Client: The target is CRISPR-associated endoribonuclease Cas2.

Target sequence: MYVIVVYDVEQARVAKVCKYLRRYLHWVQNSAFEGEITEAQLEKLKSGLKKIVDPDCDSIYIYRLPQERYLHKEVIGQKKANLEQFLD

Starting minibinder sequence: SRERKRRELRRALNDFFAAFDAARNVVRRRGGPGARIRNSPSDDPEIRRAKRRLIAAYRRFQRAMDALQ

The two are predicted to dock like this:
């Protein structure tokens, strides 16, 4: 499956997050990675990121590009963080 | 048609990445080093503008995704 990751992580932890993401995905630009991975690799990626982030102040958004009718998203960090709900 | 949809997805994705990075930078500049993008509304007009652009880019990305399913 093709996955994209965007993240909003504190400076003290960003280097570790980037190093971990690079094991699975390609860096695209600041705060963005993407690439082809398996379901098993995605589960390992999520598990490892949870050990690095501070859930009180970091957010990592994971979007899968499946051949399905709806966008599947995962959030690591703040509860109920959802990009489509960013209202002004 | 499928090629055109893939090209639109790439453009929408790149725009989304840029909008996300811009929103991160605005939020931290206005609210300090601990400030993060939040779902809740903001009274800060610069943050509101950045989030509006992010939402628009996200919707474009979502539409481009749906077009390929």
């Amino acid at each position: 499956m093709y996955v994209i990751v965007v993240y909003d992580v504190e400076q003290a932890r960003v280097a570790k997050v980037c190093k971990y993401l690079r094991r699975y995905l390609h860096w695209v630009q600041n705060s963005a990675f993407e690439g082809e991975i398996t379901e098993a690799q995605l589960e390992k990626l999520k598990s490892g990121l949870k050990k690095i982030v501070d859930p009180d102040c970091d957010s990592i958004y994971i979007y899968r590009l499946p051949q399905e009718r709806y966008l599947h998203k995962e959030v690591i960090g703040q509860k109920k963080a959802n990009l489509e709900q960013f209202l002004d | 048609s499928r090629e055109r949809k893939r090209r639109e997805l790439r453009r929408a994705l790149n725009d989304f990445f840029a909008a996300f990075d811009a929103a991160r930078n605005v939020v931290r500049r206005r609210g300090g080093p601990g400030a993060r993008i939040r779902n809740s509304p903001s009274d800060d007009p610069e943050i509101r503008r950045a989030k509006r652009r992010l939402i628009a880019a996200y919707r474009r990305f979502q539409r481009a995704m749906d077009a390929l399913q």

Consultant: All structures and binding effects here are computed estimates, and none has been tested by experiment.

Client: What does Y58D do in the binder's second helix?

Consultant: It is predicted to destabilize the complex. Tyr58 lies against the target's Tyr63, Leu71, Leu83 and Glu84, and hydrogen bonds to Glu84. Asp keeps only the Leu83 contact and a new hydrogen bond to Tyr63. It is probably too short to make up for the lost ring, so the starting sequence remains the working design.

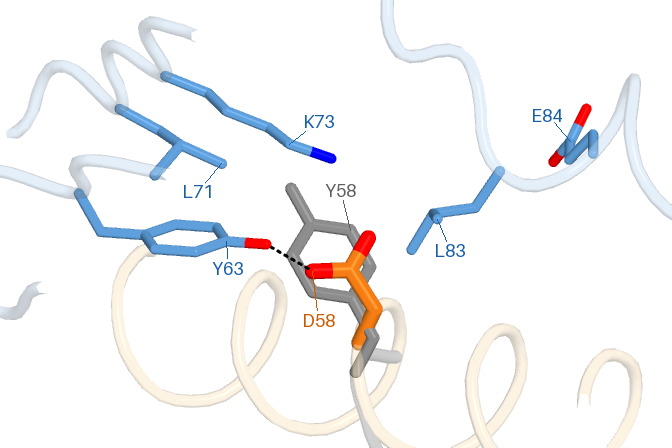
Y58D near target Tyr63, Leu83 and Glu84, with the old side chain gray, the new one orange and target residues blue. These views use one predicted model apiece and draw its polar contacts as dashes; the text follows the consensus of the predictions, so the two can differ.

Client: And R52A, in the same helix?

Consultant: Predicted affinity is essentially unchanged. Arg52 forms a salt bridge with the target's terminal Asp88, while Ala makes no lasting contact. That charge pair apparently contributes little, and the mutation is not carried forward.

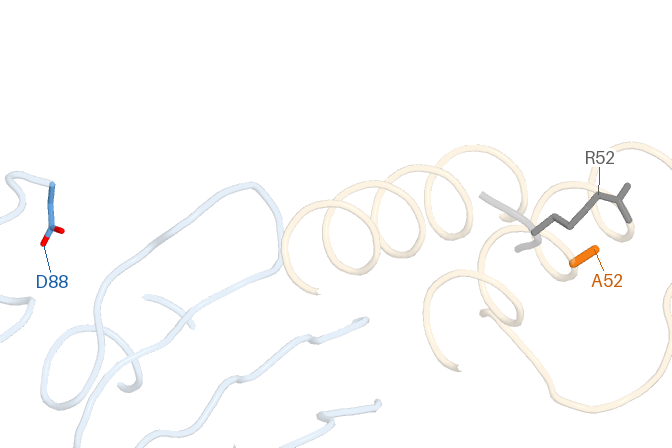
R52A beside target Asp88.

Client: What about F20N with R52M?

Consultant: That is a large predicted loss, with no reliable placement of the binder. Phe20, in the first helix, rests on the target's Val6, Tyr7, Ser31 and Tyr61. Since Ala is tolerated at binder position 52, trading this ring for a small polar amide is the likelier cause, though the variant doesn't isolate it.

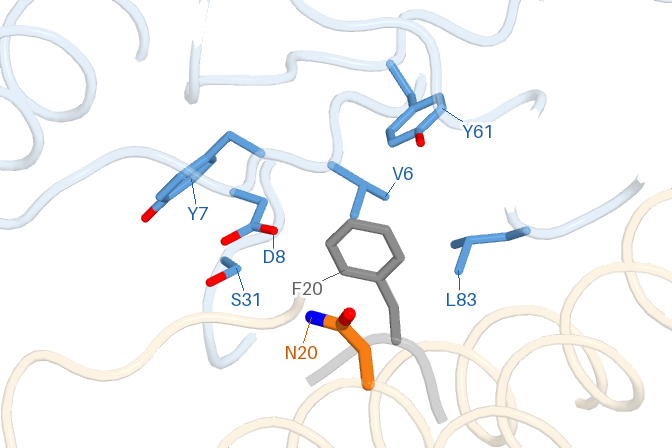
F20N among target Val6, Tyr7, Ser31 and Tyr61.

Client: How do L13M and F20M fare in the first helix?

Consultant: Predicted affinity falls sharply, and the binding arrangement becomes uncertain. Leu13 normally touches the target's Ile4, along the same strand that Phe20 covers. Met is hydrophobic but flexible, so it may reproduce neither the branched shape nor the flat ring. Either mutation could be responsible.

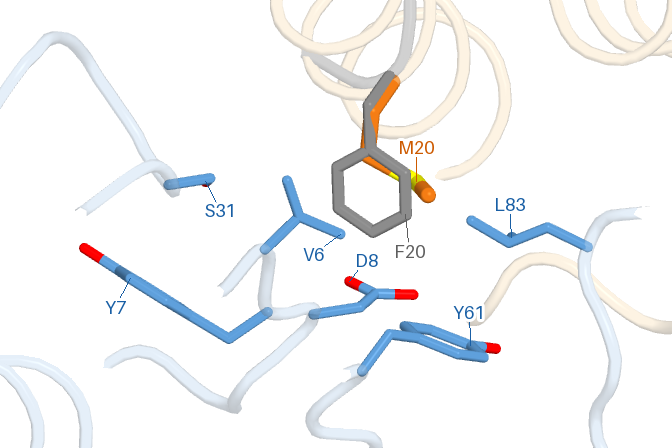
F20M near target Val6, Tyr7 and Tyr61, with the variant overlaid on the earlier design's pose.

Client: What happens with L68A, at the end of the second helix?

Consultant: The variant is inferior by the score. Neither Leu nor Ala makes a persistent contact with the target, so the interface doesn't explain it. An effect on the binder's own packing is possible.

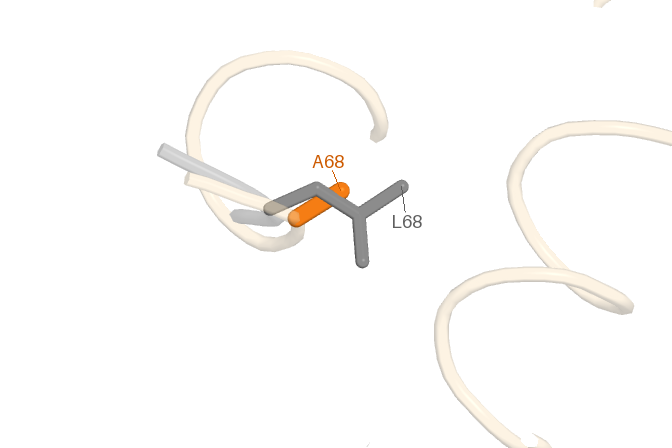
L68A, with no target residue close enough to draw.

Client: And F20W together with D21H?

Consultant: This is a far poorer predicted binder, and no dependable complex emerges. Trp may be too bulky for the space Phe20 fills by the target's Val6 and Tyr61. However, Asp21, which grazes target Gln29, Asn30 and Ser31, also changes size and charge, so the cause is unresolved.

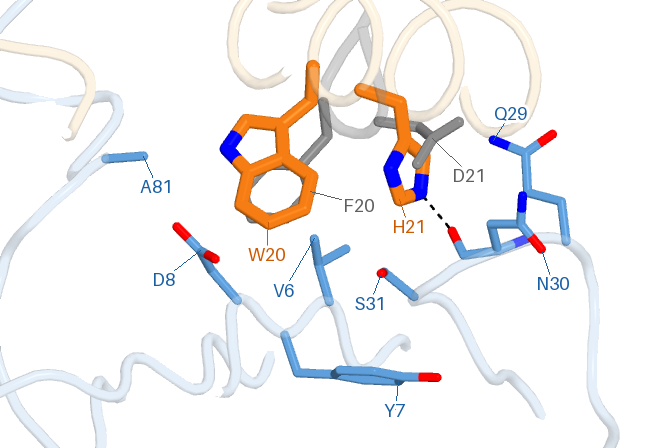
F20W and D21H near target Val6, Tyr7, Gln29, Asn30 and Ser31.

Client: What about A18H with Q69D?

Consultant: Predicted affinity falls. Position 18, in the first helix, only brushes the target's Gln29 either way. The binder's terminal Gln69 hydrogen bonds to the backbone of target Glu68 and Arg69, whereas the shorter Asp merely touches Arg69. Those missing bonds may matter, as may a lost backbone bond between binder Ile37 and target Asp8. The starting sequence still stands.

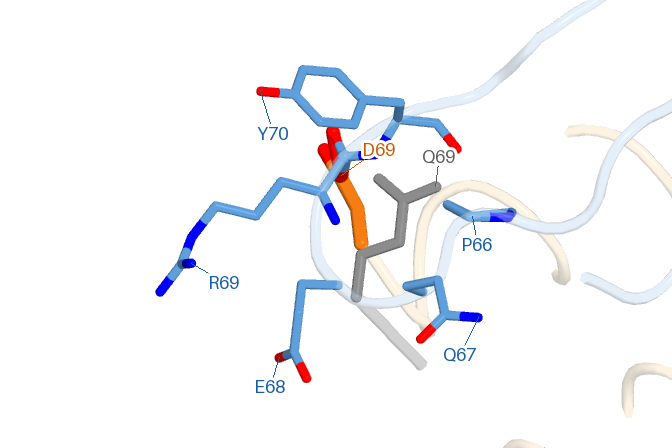
Q69D beside target Glu68 and Arg69.

Client: What does R38H do in the loop between the helices?

Consultant: It is predicted to stabilize the complex. Arg38 scarcely reaches the target's Phe86, while His sits against target Gln78 and Ala81 and hydrogen bonds to Gln78. The compact ring seems to suit this spot, even though neighboring binder Asn39 gives up several contacts. R38H enters the working design.

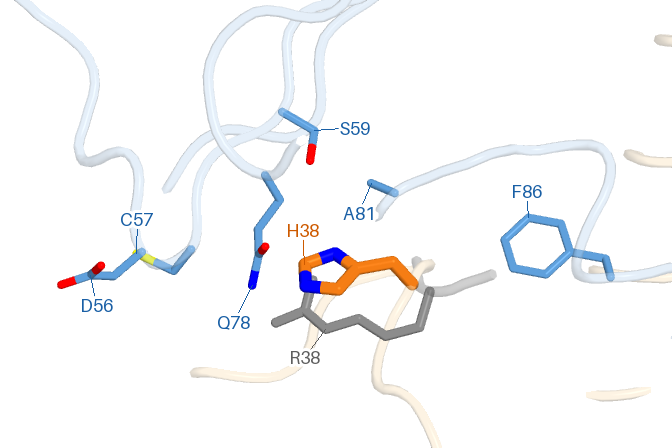
R38H near target Gln78, Ala81 and Phe86.

Client: How about D21Y and K51L?

Consultant: The predicted loss is large, and the binder's position can't be trusted. Tyr brings a bulky ring to the target's polar Gln29 to Ser31 stretch. In the second helix, Leu replaces a Lys that leans on target Phe86. Crowding or the loss of charged groups could explain it, but the two mutations can't be separated.

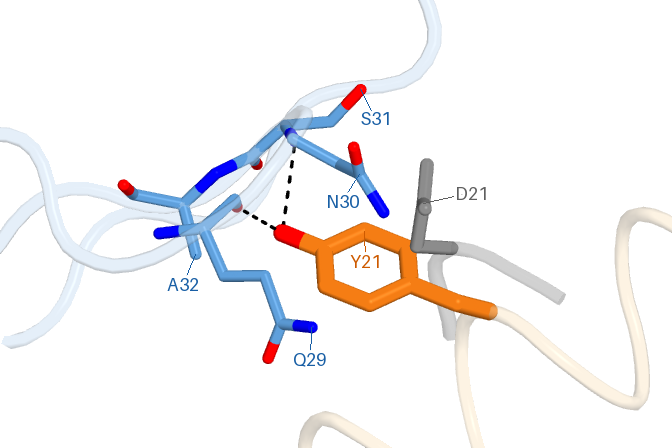
D21Y beside target Gln29, Asn30 and Ser31.

Client: And N14S with R36Q?

Consultant: This variant is far inferior by the score, with no convincing bound structure. Asn14, in the first helix, has only a glancing contact with the target's Gln29. Loop residue Arg36 forms salt bridges with target Asp8 and Glu10, which neutral Gln cannot do. That makes R36Q the stronger suspect, without proving it.

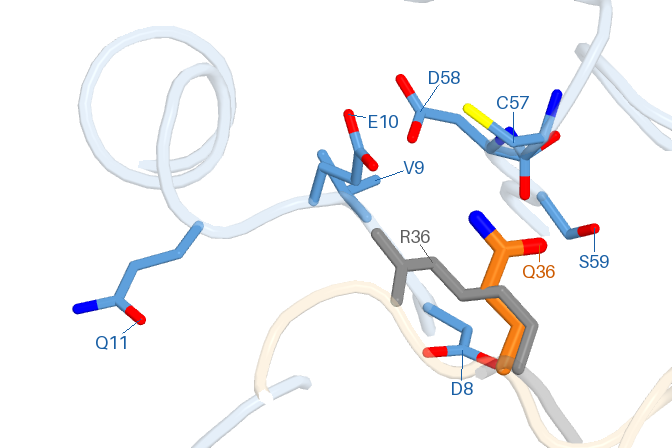
R36Q near target Asp8 and Glu10, with the variant superimposed on the earlier design's pose.

Client: What comes of D21K plus I55L?

Consultant: Predicted affinity drops steeply, again without a trustworthy docking arrangement. Lys reverses the charge at binder position 21. Ile55, in the second helix, nestles against the target's Phe86 and Leu87, and Leu branches differently, so it may fit less well. Neither mutation is tested alone.

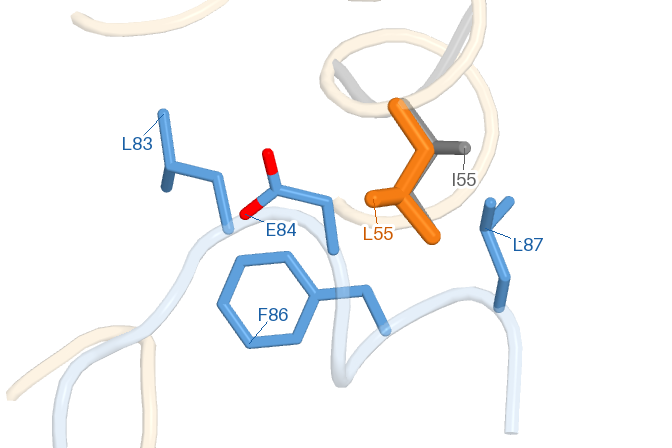
I55L near target Phe86 and Leu87, with the variant placed on the earlier design's pose.

Client: What about F20H with Q62R?

Consultant: They are predicted to destabilize the complex severely, leaving its geometry in doubt. His retains a ring but is smaller and more polar than Phe, which may suit the target's Val6 and Tyr61 poorly. Arg also replaces a second-helix Gln that hydrogen bonds to target Glu84, so the blame may be shared. The working design still carries only R38H.

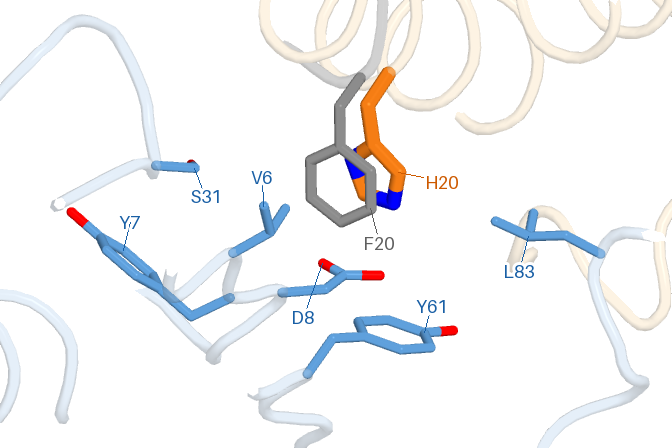
F20H among target Val6, Tyr7, Asp8 and Tyr61.

Client: How do R24Q and G34R fare?

Consultant: Together they give a predicted gain. In the first helix, Arg24 touches the target's Asp8 and hydrogen bonds to Ser31. Gln bonds to both and to the target's Tyr7 backbone, plausibly because its amide can both donate and accept. Binder Asp21 also gains a hydrogen bond to target Asn30. In the loop, Arg34 just reaches target Glu10, where Gly had no regular contact. Both mutations are kept, with their separate contributions unknown.

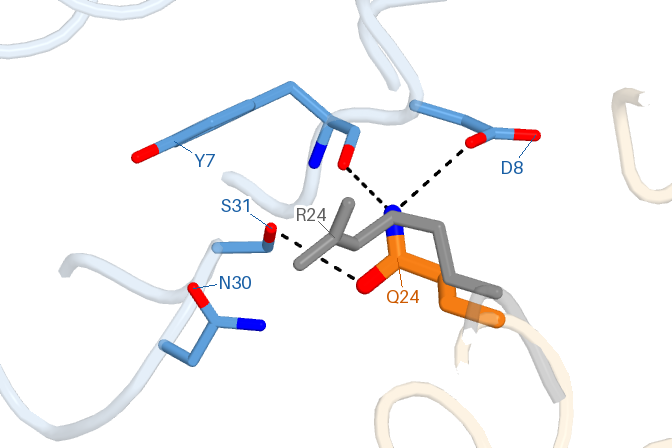
R24Q near target Tyr7, Asp8, Asn30 and Ser31.

Client: And Y58E?

Consultant: Predicted affinity rises. In the working design, Tyr58 now rests only on the target's Tyr63. Glu hydrogen bonds to that residue and forms a salt bridge with target Lys73, while binder Arg59 pairs with target Glu84. Glu is one carbon longer than the Asp tried earlier, which makes no such bridge. Reach may explain the difference, although the surrounding design has changed too. Y58E is carried forward.

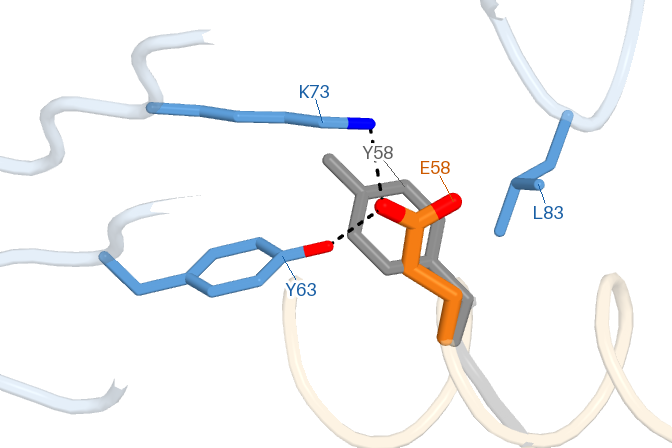
Y58E near target Tyr63, Lys73 and Leu83, with the old binder overlaid on the new pose.

Client: What about L13H with K51E?

Consultant: The result is a much poorer predicted binder, sitting in a shifted position. His13 retains Leu's contact with the target's Ile4, touches Leu71 and hydrogen bonds to Glu34. Glu51 loses Lys's slight contact with target Phe86 and Leu87. Salt bridges from binder Arg10 to target Glu34 and from binder Arg36 to target Asp8 disappear, so the new contacts seem to come at the expense of established ones.

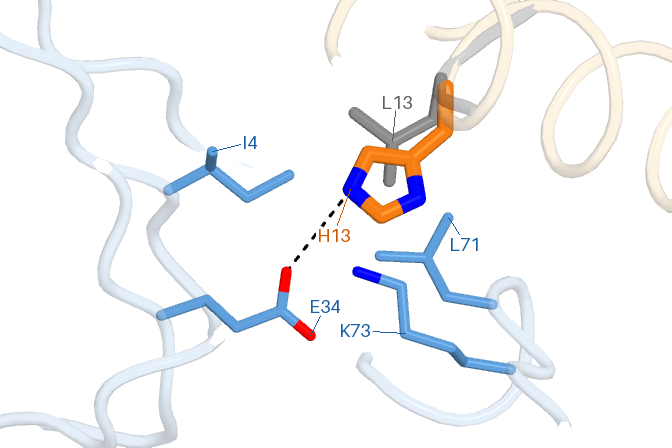
L13H near target Ile4, Glu34 and Leu71, with the old binder superimposed on the new pose.

Client: And Q24R with I55V?

Consultant: That is a predicted loss. Arg24 forms a salt bridge with the target's Asp8 but lacks Gln's bond to the Tyr7 backbone. Binder Phe17 and Asp21 also lose hydrogen bonds to target Gln29 and Asn30. Val55 touches the same target residues as Ile: Leu83, Glu84 and Leu87. The hydrogen bond network may be worth more than the charge pair, though Val's smaller size could contribute.

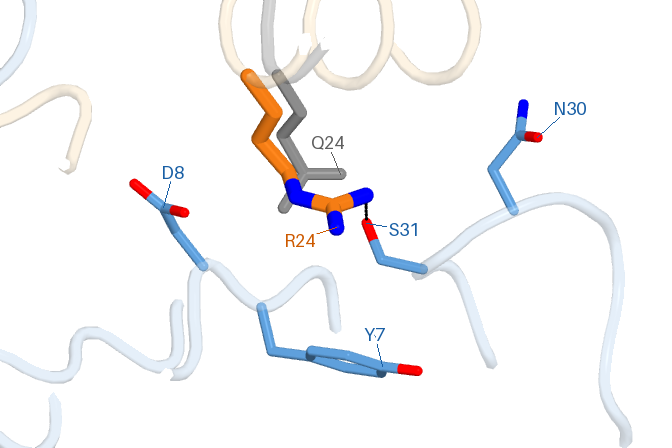
Q24R beside target Tyr7, Asp8 and Ser31.

Client: What do F20M and L54M do?

Consultant: Predicted affinity falls a long way. Met54, in the second helix, keeps Leu's contact with the target's Leu83. Met20 loses target Val6 and only skims Tyr7, Asp8 and Tyr61. Every variant replacing Phe20 fares badly, which suggests its shape matters, although each includes a second mutation.

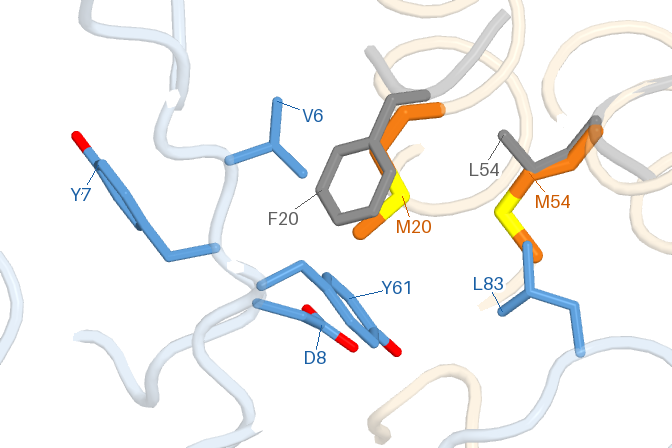
F20M and L54M near target Val6, Tyr7, Tyr61 and Leu83.

Client: How about Q62I and M65Y, late in the second helix?

Consultant: The pair is superior by the score. Ile62 touches the target's Leu71, as Gln does at this stage, but with a nonpolar surface. Tyr65 preserves Met's contacts with target Leu65 and Leu71, adds Tyr70, and hydrogen bonds to the backbone of Pro66 and Arg69. A ring with a hydroxyl seems well matched to a hydrophobic patch edged by backbone groups. Both join the working design, with neither isolated as the cause.

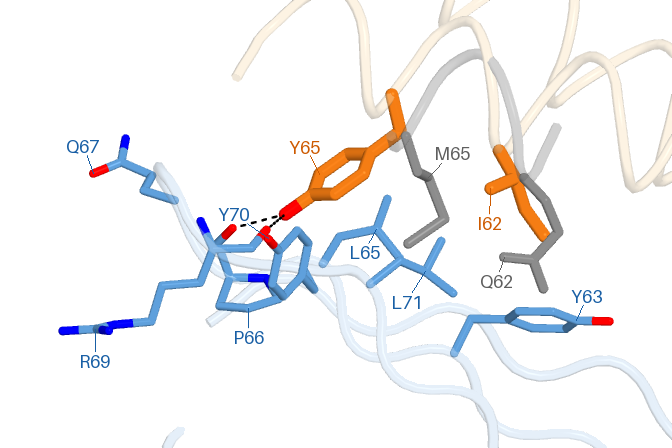
Q62I and M65Y near target Leu65, Pro66, Arg69, Tyr70 and Leu71.

Client: And H38Y in the loop?

Consultant: Predicted binding stays about level. Both rings lie against the target's Cys57, Gln78, Ala81 and Phe86. Tyr adds a hydrogen bond to the target's Asp56 backbone for no evident benefit, so His stays.

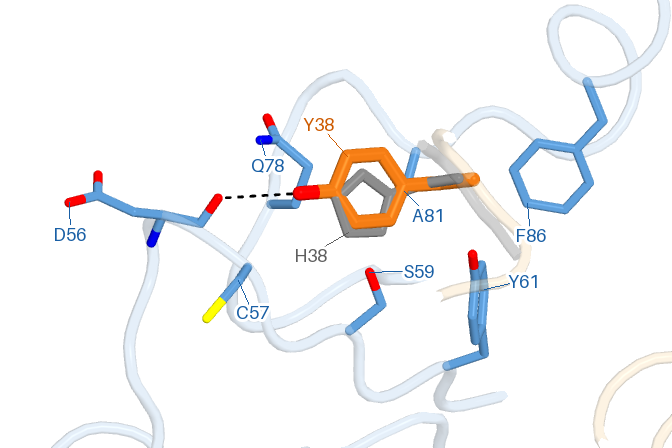
H38Y near target Asp56, Cys57, Gln78, Ala81 and Phe86.

Client: Which design is best overall?

Consultant: The one carrying R24Q, G34R, R38H, Y58E, Q62I and M65Y. It is a far better predicted binder than the start, and its interface is modeled with confidence.

Final sequence: SRERKRRELRRALNDFFAAFDAAQNVVRRRGGPRARIHNSPSDDPEIRRAKRRLIAAERRFIRAYDALQ

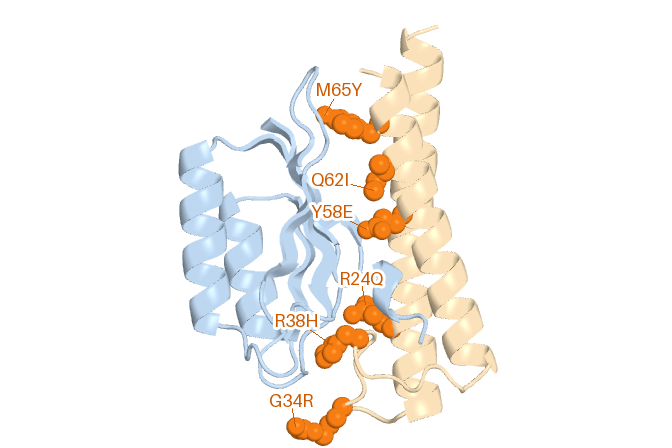
The final complex, with the target pale blue, the binder pale orange and the changed side chains as orange spheres.

Client: What does this target want from a binder?

Consultant: The predictions favor a hydrophobic center, with binder Leu13, Phe16, Phe17 and especially Phe20 covering the target strands around Ile4, Val6 and Tyr61. Binder Leu54 and Ile55 cover target Leu83, while Phe61, Ile62 and Tyr65 gather around target Leu71.

At the edges, they favor polar groups with the right reach. These are binder Asp21 at target Asn30, Gln24 at Tyr7, Asp8 and Ser31, Arg34 and Arg36 at acidic Glu10 and Asp8, and Glu58 at Lys73. Binder position 38 takes either a His or Tyr ring, while the salt bridge from position 52 appears dispensable.

They disfavor Asp at binder position 58 and Ala at 68. Paired mutations also caution against replacing Phe20 or Leu13, neutralizing Arg36, or putting bulky or positive residues at 21. An added hydrogen bond or salt bridge alone is no assurance of a predicted gain, particularly when existing contacts are lost.